Engineer: The binder covers a mostly helical surface of an AbiEii/AbiGii toxin family nucleotidyl transferase from Nostocales, where hydrophobic patches lie among polar loops.

Target: MKLIETISQRSDRPLDEILIYHLLESLLRRVAYSVHAKDLVLRGGMLTRLWVPPGYRIAVDVDFVGLYPFGIESTEQRFRELLATDGFTDGVVFHLESLESQGIWMEDPFPGVRLRLDASVLDYRQRLQIDVGFNDPLVPEQQWIQYPTLVPAEPVKLQAARPELMAGWKLHGLIELGAKRWRGKDLYDLMLLATLVPLDKALLPEAIRVAFSSHNANLEEVQIILTNPHWWNTGKNRRNWRYYCRQVPTQIMPEDFLNVVTTVISYWGPIINNLCHYKNATNALDKLYLPNLS

Starting binder: GAKELADESKELNDVITVAMLAAQDDDSLDEAFKYKRKWKRILYKNDSDEVKIKRFRKLKKKAKKFLRKLAKELKEKKAREGQ

Analyst: Every structure and binding effect here comes from computation, not measurement. Swaps are always in the 83-residue binder, and residues numbered above 100 are the target's.

Engineer: Start with K10->E and D26->Y. K10 has no lasting contact, and D26, on helix 2, rests against target K180. Is this variant predicted to bind worse?

Analyst: No, better, and it becomes the running best. Y26 keeps K180, reaches W231 and T234, and hydrogen-bonds to N237 and the W231 backbone. The larger ring plausibly helps, though E10, also without contacts, could contribute.

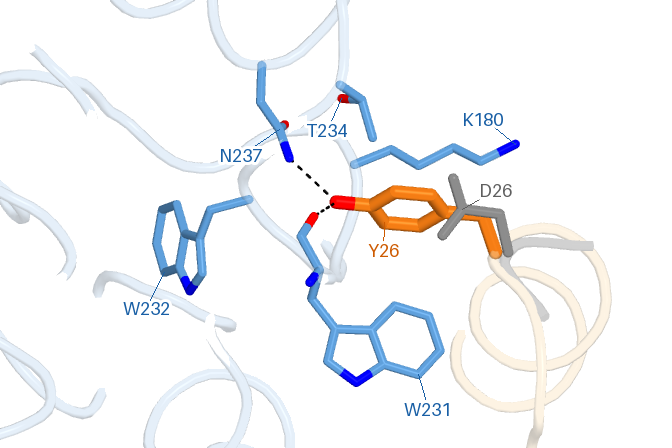
D26->Y beside target K180, W231, T234 and N237, with the old side chain gray, the new one orange and the target's residues blue. These views use one predicted model apiece and draw its polar contacts as dashes; the text goes by what most predictions agree on, which may be fewer bonds.

Engineer: Take L21->I with D30->W. L21, on helix 1, nestles among E220, Q223, Y278 and A281, and D30 meets K180. Real talk, is this bad news in the model?

Analyst: Yes, binding suffers. I21 trades Q223 for N280, W30 lies against K180 and R181, and binder D27 loses its salt bridge to K180. Either the changed branching or the lost negative charge could be responsible.

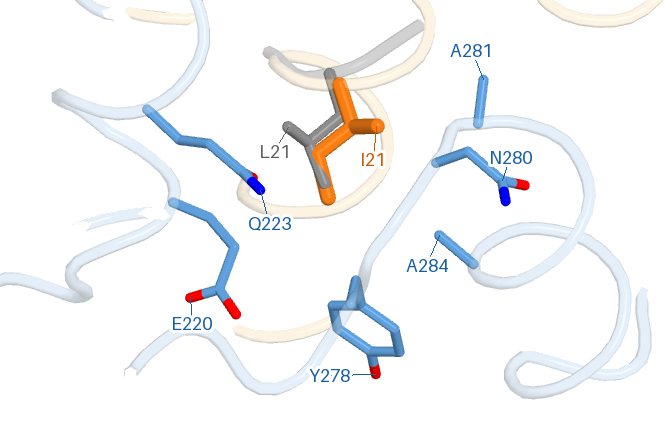
L21->I with target E220, Q223, Y278, N280 and A281.

Engineer: L21->R alters that same leucine, and W39->D replaces a ring touching N216. Characterise the predicted outcome.

Analyst: Severely impaired binding, with no reliable placement of the binder. Both swaps put charge where a hydrophobic side chain met the target, which may explain it.

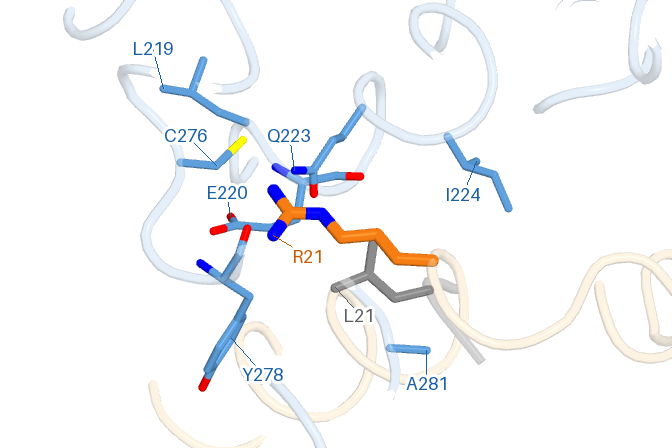
L21->R, laid onto the earlier design's pose, near target E220, Q223, I224 and Y278.

Engineer: M20 leans on E221, and A22 grazes A281. Is the M20->R, A22->M variant expected to bind worse?

Analyst: Yes, far worse, and its position on the target is uncertain. Arginine might seem to suit E221, but either longer side chain could crowd the interface.

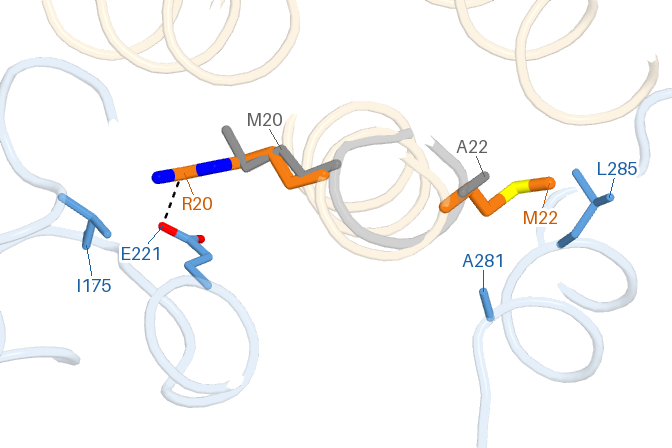
M20->R and A22->M near target E221, A281 and L285.

Engineer: Y26->P removes the ring and hydrogen bonds around W231, and W39->Y shrinks the side chain against N216. Is that bad news for predicted binding?

Analyst: No, it's roughly neutral, and the running best stays. P26 holds no persistent contact, and Y39 only brushes N216. So the Y26 contacts seem dispensable, which weakens them as an explanation for the earlier gain.

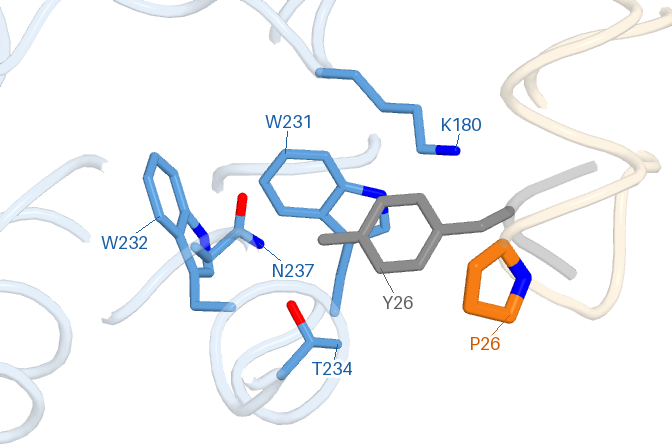
Y26->P with target K180, W231, T234 and N237.

Engineer: E11 makes no regular contact, and A22 just skims A281. How would you characterise E11->K with A22->G?

Analyst: Impaired binding, as computed. The new residues add no contacts, while binder V18 loses Y278, L21 loses Q223 and A71 loses L285. Glycine may loosen helix 1, or the charge reversal may matter.

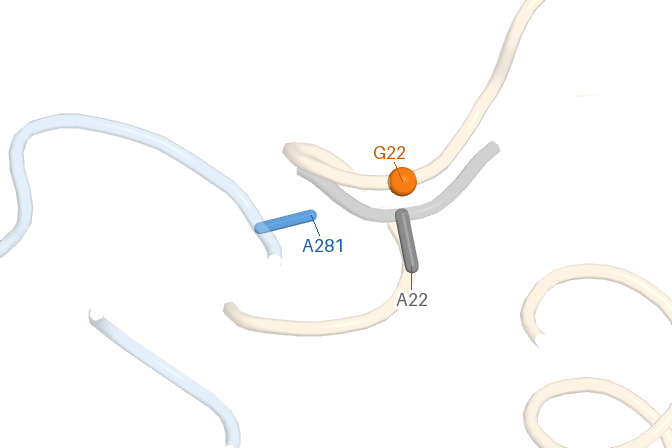
A22->G beside target A281.

Engineer: Loop residue D25 lightly touches W231, and L67, on helix 3, sits against L285. Is the D25->E, L67->I variant predicted to bind worse?

Analyst: Yes, much worse. I67 meets L290 instead of L285, and both E25 and Y26 lose touch with W231. Small changes in shape may shift the fit, but the contacts hardly explain so large a drop.

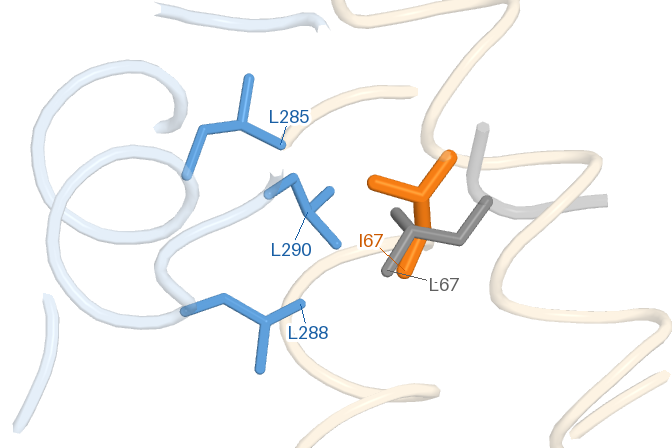
L67->I among target L285, L288 and L290.

Engineer: Consider L21->K with K36->S. L21 occupies its site by Y278, while K36, on helix 2, forms a salt bridge with E221 and a hydrogen bond to the N216 backbone. Bad news?

Analyst: Yes, predicted binding suffers badly, and no dependable pose emerges. Serine is too short and uncharged to replace that bridge, and lysine probably suits the leucine's site poorly.

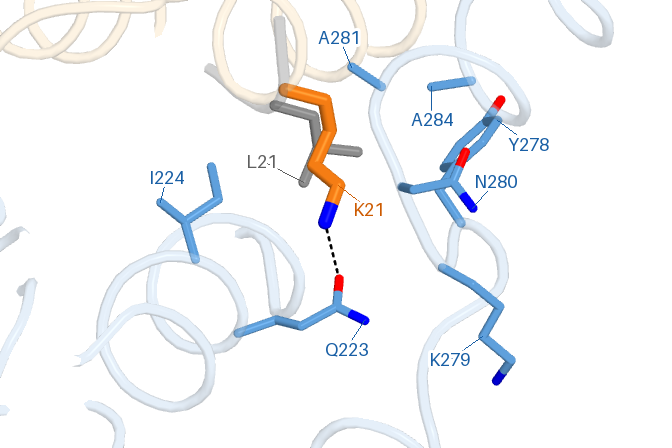
L21->K near target Q223, I224, Y278 and A281.

Engineer: N13 sits at the fringe of N218 and E221, and L29 tucks against A179, I224 and W231. Characterise N13->I with L29->E.

Analyst: Heavily impaired binding in the model. I13 grazes N218 and E29 hydrogen-bonds to W231, but binder F33 loses I175 and A179. One hydrogen bond probably cannot pay for putting a carboxylate in a hydrophobic patch.

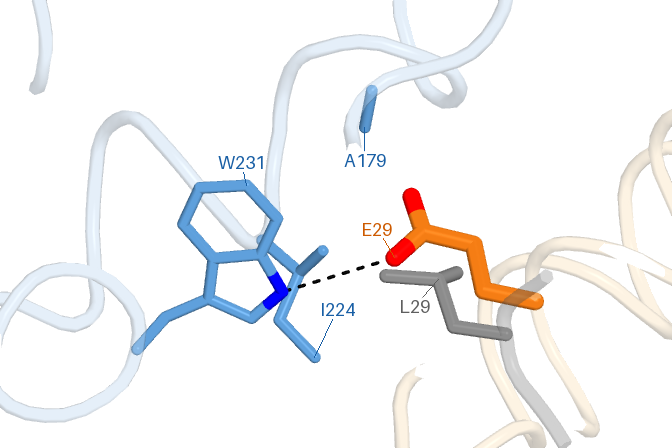
L29->E with target A179, I224 and W231.

Engineer: L29->A trims the leucine in that patch, and K36->M uncharges the partner of E221. Is this variant expected to bind worse?

Analyst: Yes, by a wide margin. A29 no longer holds the patch, and M36 touches E221 without the salt bridge or the bond to N216. Either loss could account for it.

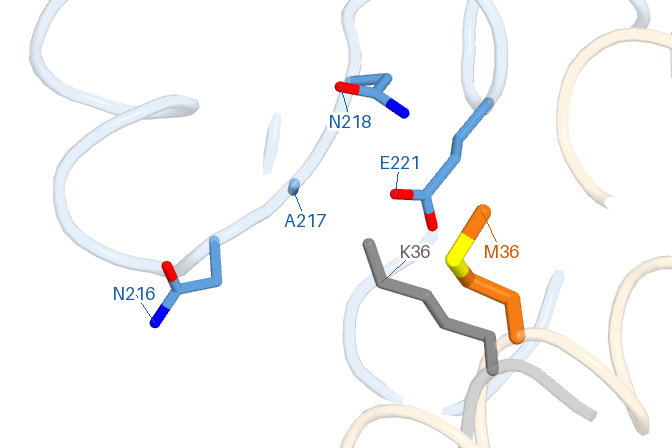
K36->M beside target N216, N218 and E221.

Engineer: L21->A shortens the side chain between E220 and Y278, and D30->G removes the one against K180. Real talk, does predicted binding suffer?

Analyst: Yes, it falls. A21 only skims N280, A281 and A284, and G30 scarcely reaches K180. Alanine likely leaves the site underfilled, and glycine may weaken helix 2.

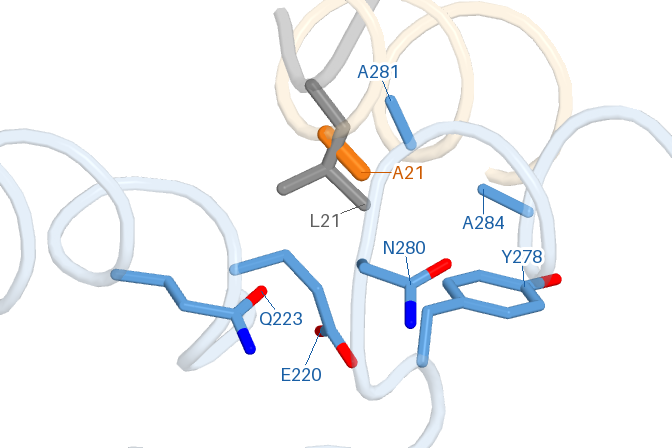
L21->A near target E220, Y278, A281 and A284.

Engineer: D14 brushes N218 and L288, and loop residue A23 brushes W231. Characterise D14->R with A23->G.

Analyst: Improved predicted binding, so this is the new running best. R14 grazes Y278, and G23 has no stable contact. Binder D30 gains a salt bridge to K180, while Y26 gains K236 but drops its hydrogen bonds. Perhaps glycine eases the turn, or removing an acid helps near the acidic E220. The contacts don't settle it.

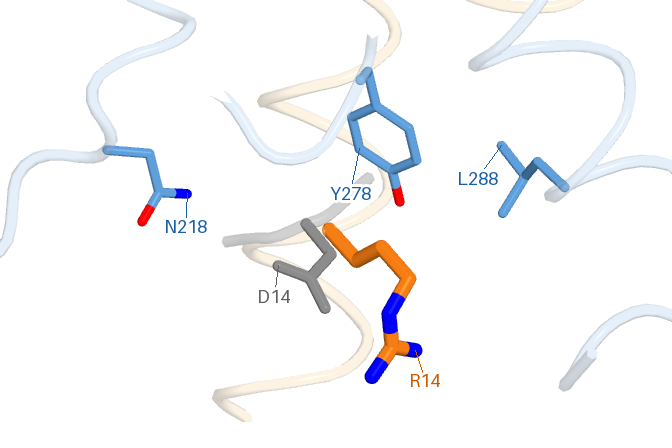
D14->R with target N218, Y278 and L288.

Engineer: L21 now also touches I224, and Y44 meets P109 and hydrogen-bonds to N216. Is the L21->K, Y44->R variant predicted to bind worse?

Analyst: Yes, far worse, without a trustworthy bound arrangement. Charge at 21 is again suspect, though losing the ring against P109 could also hurt.

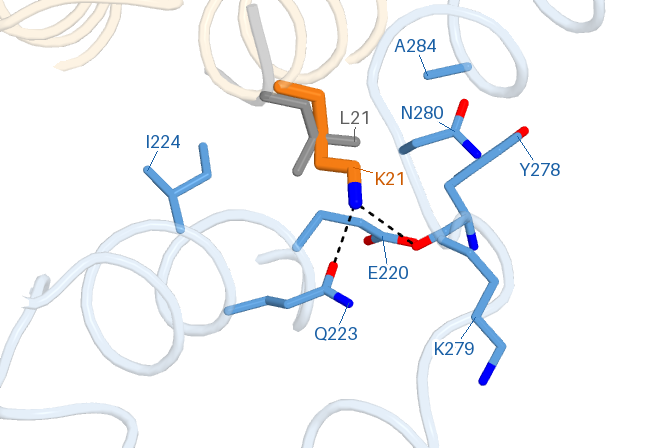
L21->K near target E220, Q223, I224 and Y278.

Engineer: T17 hydrogen-bonds to N218 and touches E220, while A19 has no settled contact. Are T17->F and A19->V bad news?

Analyst: Yes, modelled binding drops sharply. F17 reaches N218, E220, Y278 and L288 but cannot make the hydrogen bond, and binder V18 loses Y278 and A284. The ring may displace its neighbour, and V19, still without contacts, is a poorer helix former.

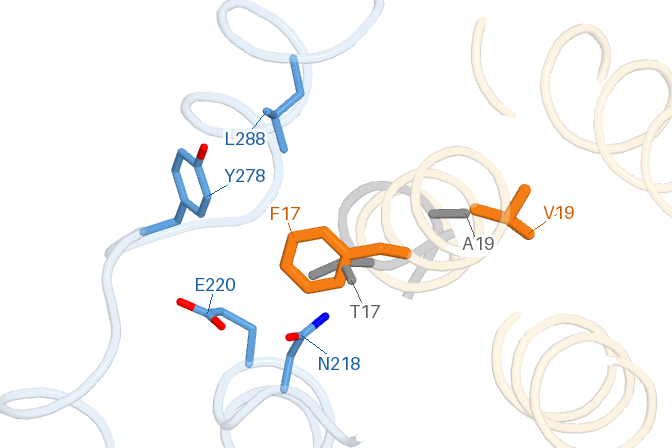
T17->F and A19->V with target N218, E220, Y278 and L288.

Engineer: Characterise T17->F with L21->K, replacing both the hydrogen-bond partner of N218 and the leucine against I224 and Y278.

Analyst: Greatly impaired binding is predicted. F17 keeps only E220, K21 just grazes I224 and A281, and V18 loses Y278, A284 and L288. Helix 1 appears to lose its seating.

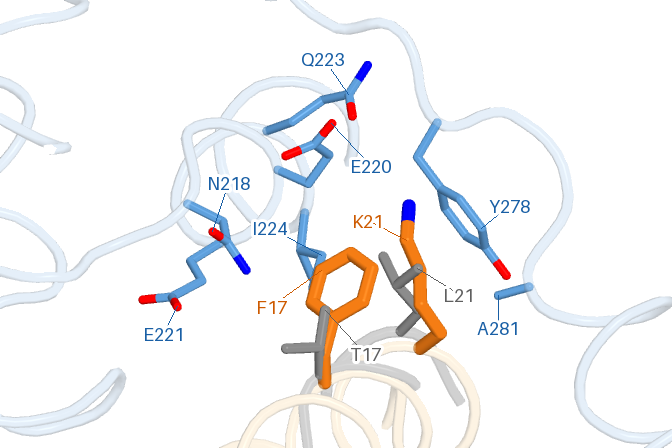
L21->K and T17->F near target N218, E220, I224, Y278 and A281.

Engineer: Which design comes out best overall?

Analyst: The one carrying K10->E, D26->Y, D14->R and A23->G. It is predicted to bind far better than the start, with a confidently modelled interface.

Final binder: GAKELADESEELNRVITVAMLAGQDYDSLDEAFKYKRKWKRILYKNDSDEVKIKRFRKLKKKAKKFLRKLAKELKEKKAREGQ

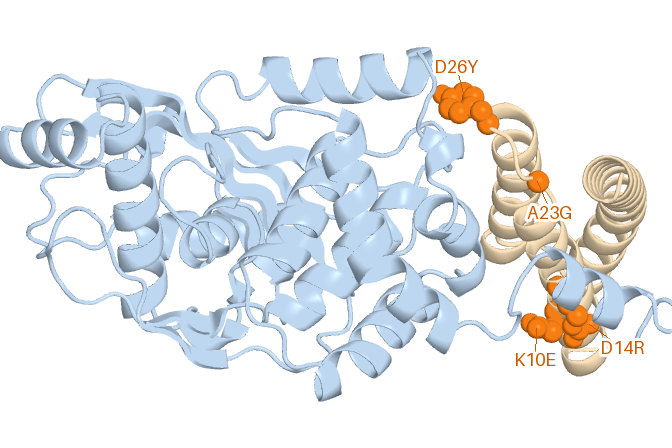
The whole final complex, with the target pale blue, the binder pale orange and side chains that differ from the start as orange spheres.

Engineer: So what does this target want from a binder?

Analyst: Swaps came in pairs, so each position's role is inferred. On helix 1, the predictions favor a small hydrogen-bonding T17 at target N218, and hydrophobic V18 and L21 along Y278 and its neighbours. On helix 2, they favor hydrophobic L29 and F33 around A179, a positive K36 for E221, acidic D27 and D30 for K180, and aromatics at 39 and 44 near N216. On helix 3, leucine at 67 suits L285. Position 26 looks tolerant, and gains came from changes at the margins. The predictions argue against charging or shrinking 21 or 29, adding bulk at 17, and removing the charge at 36.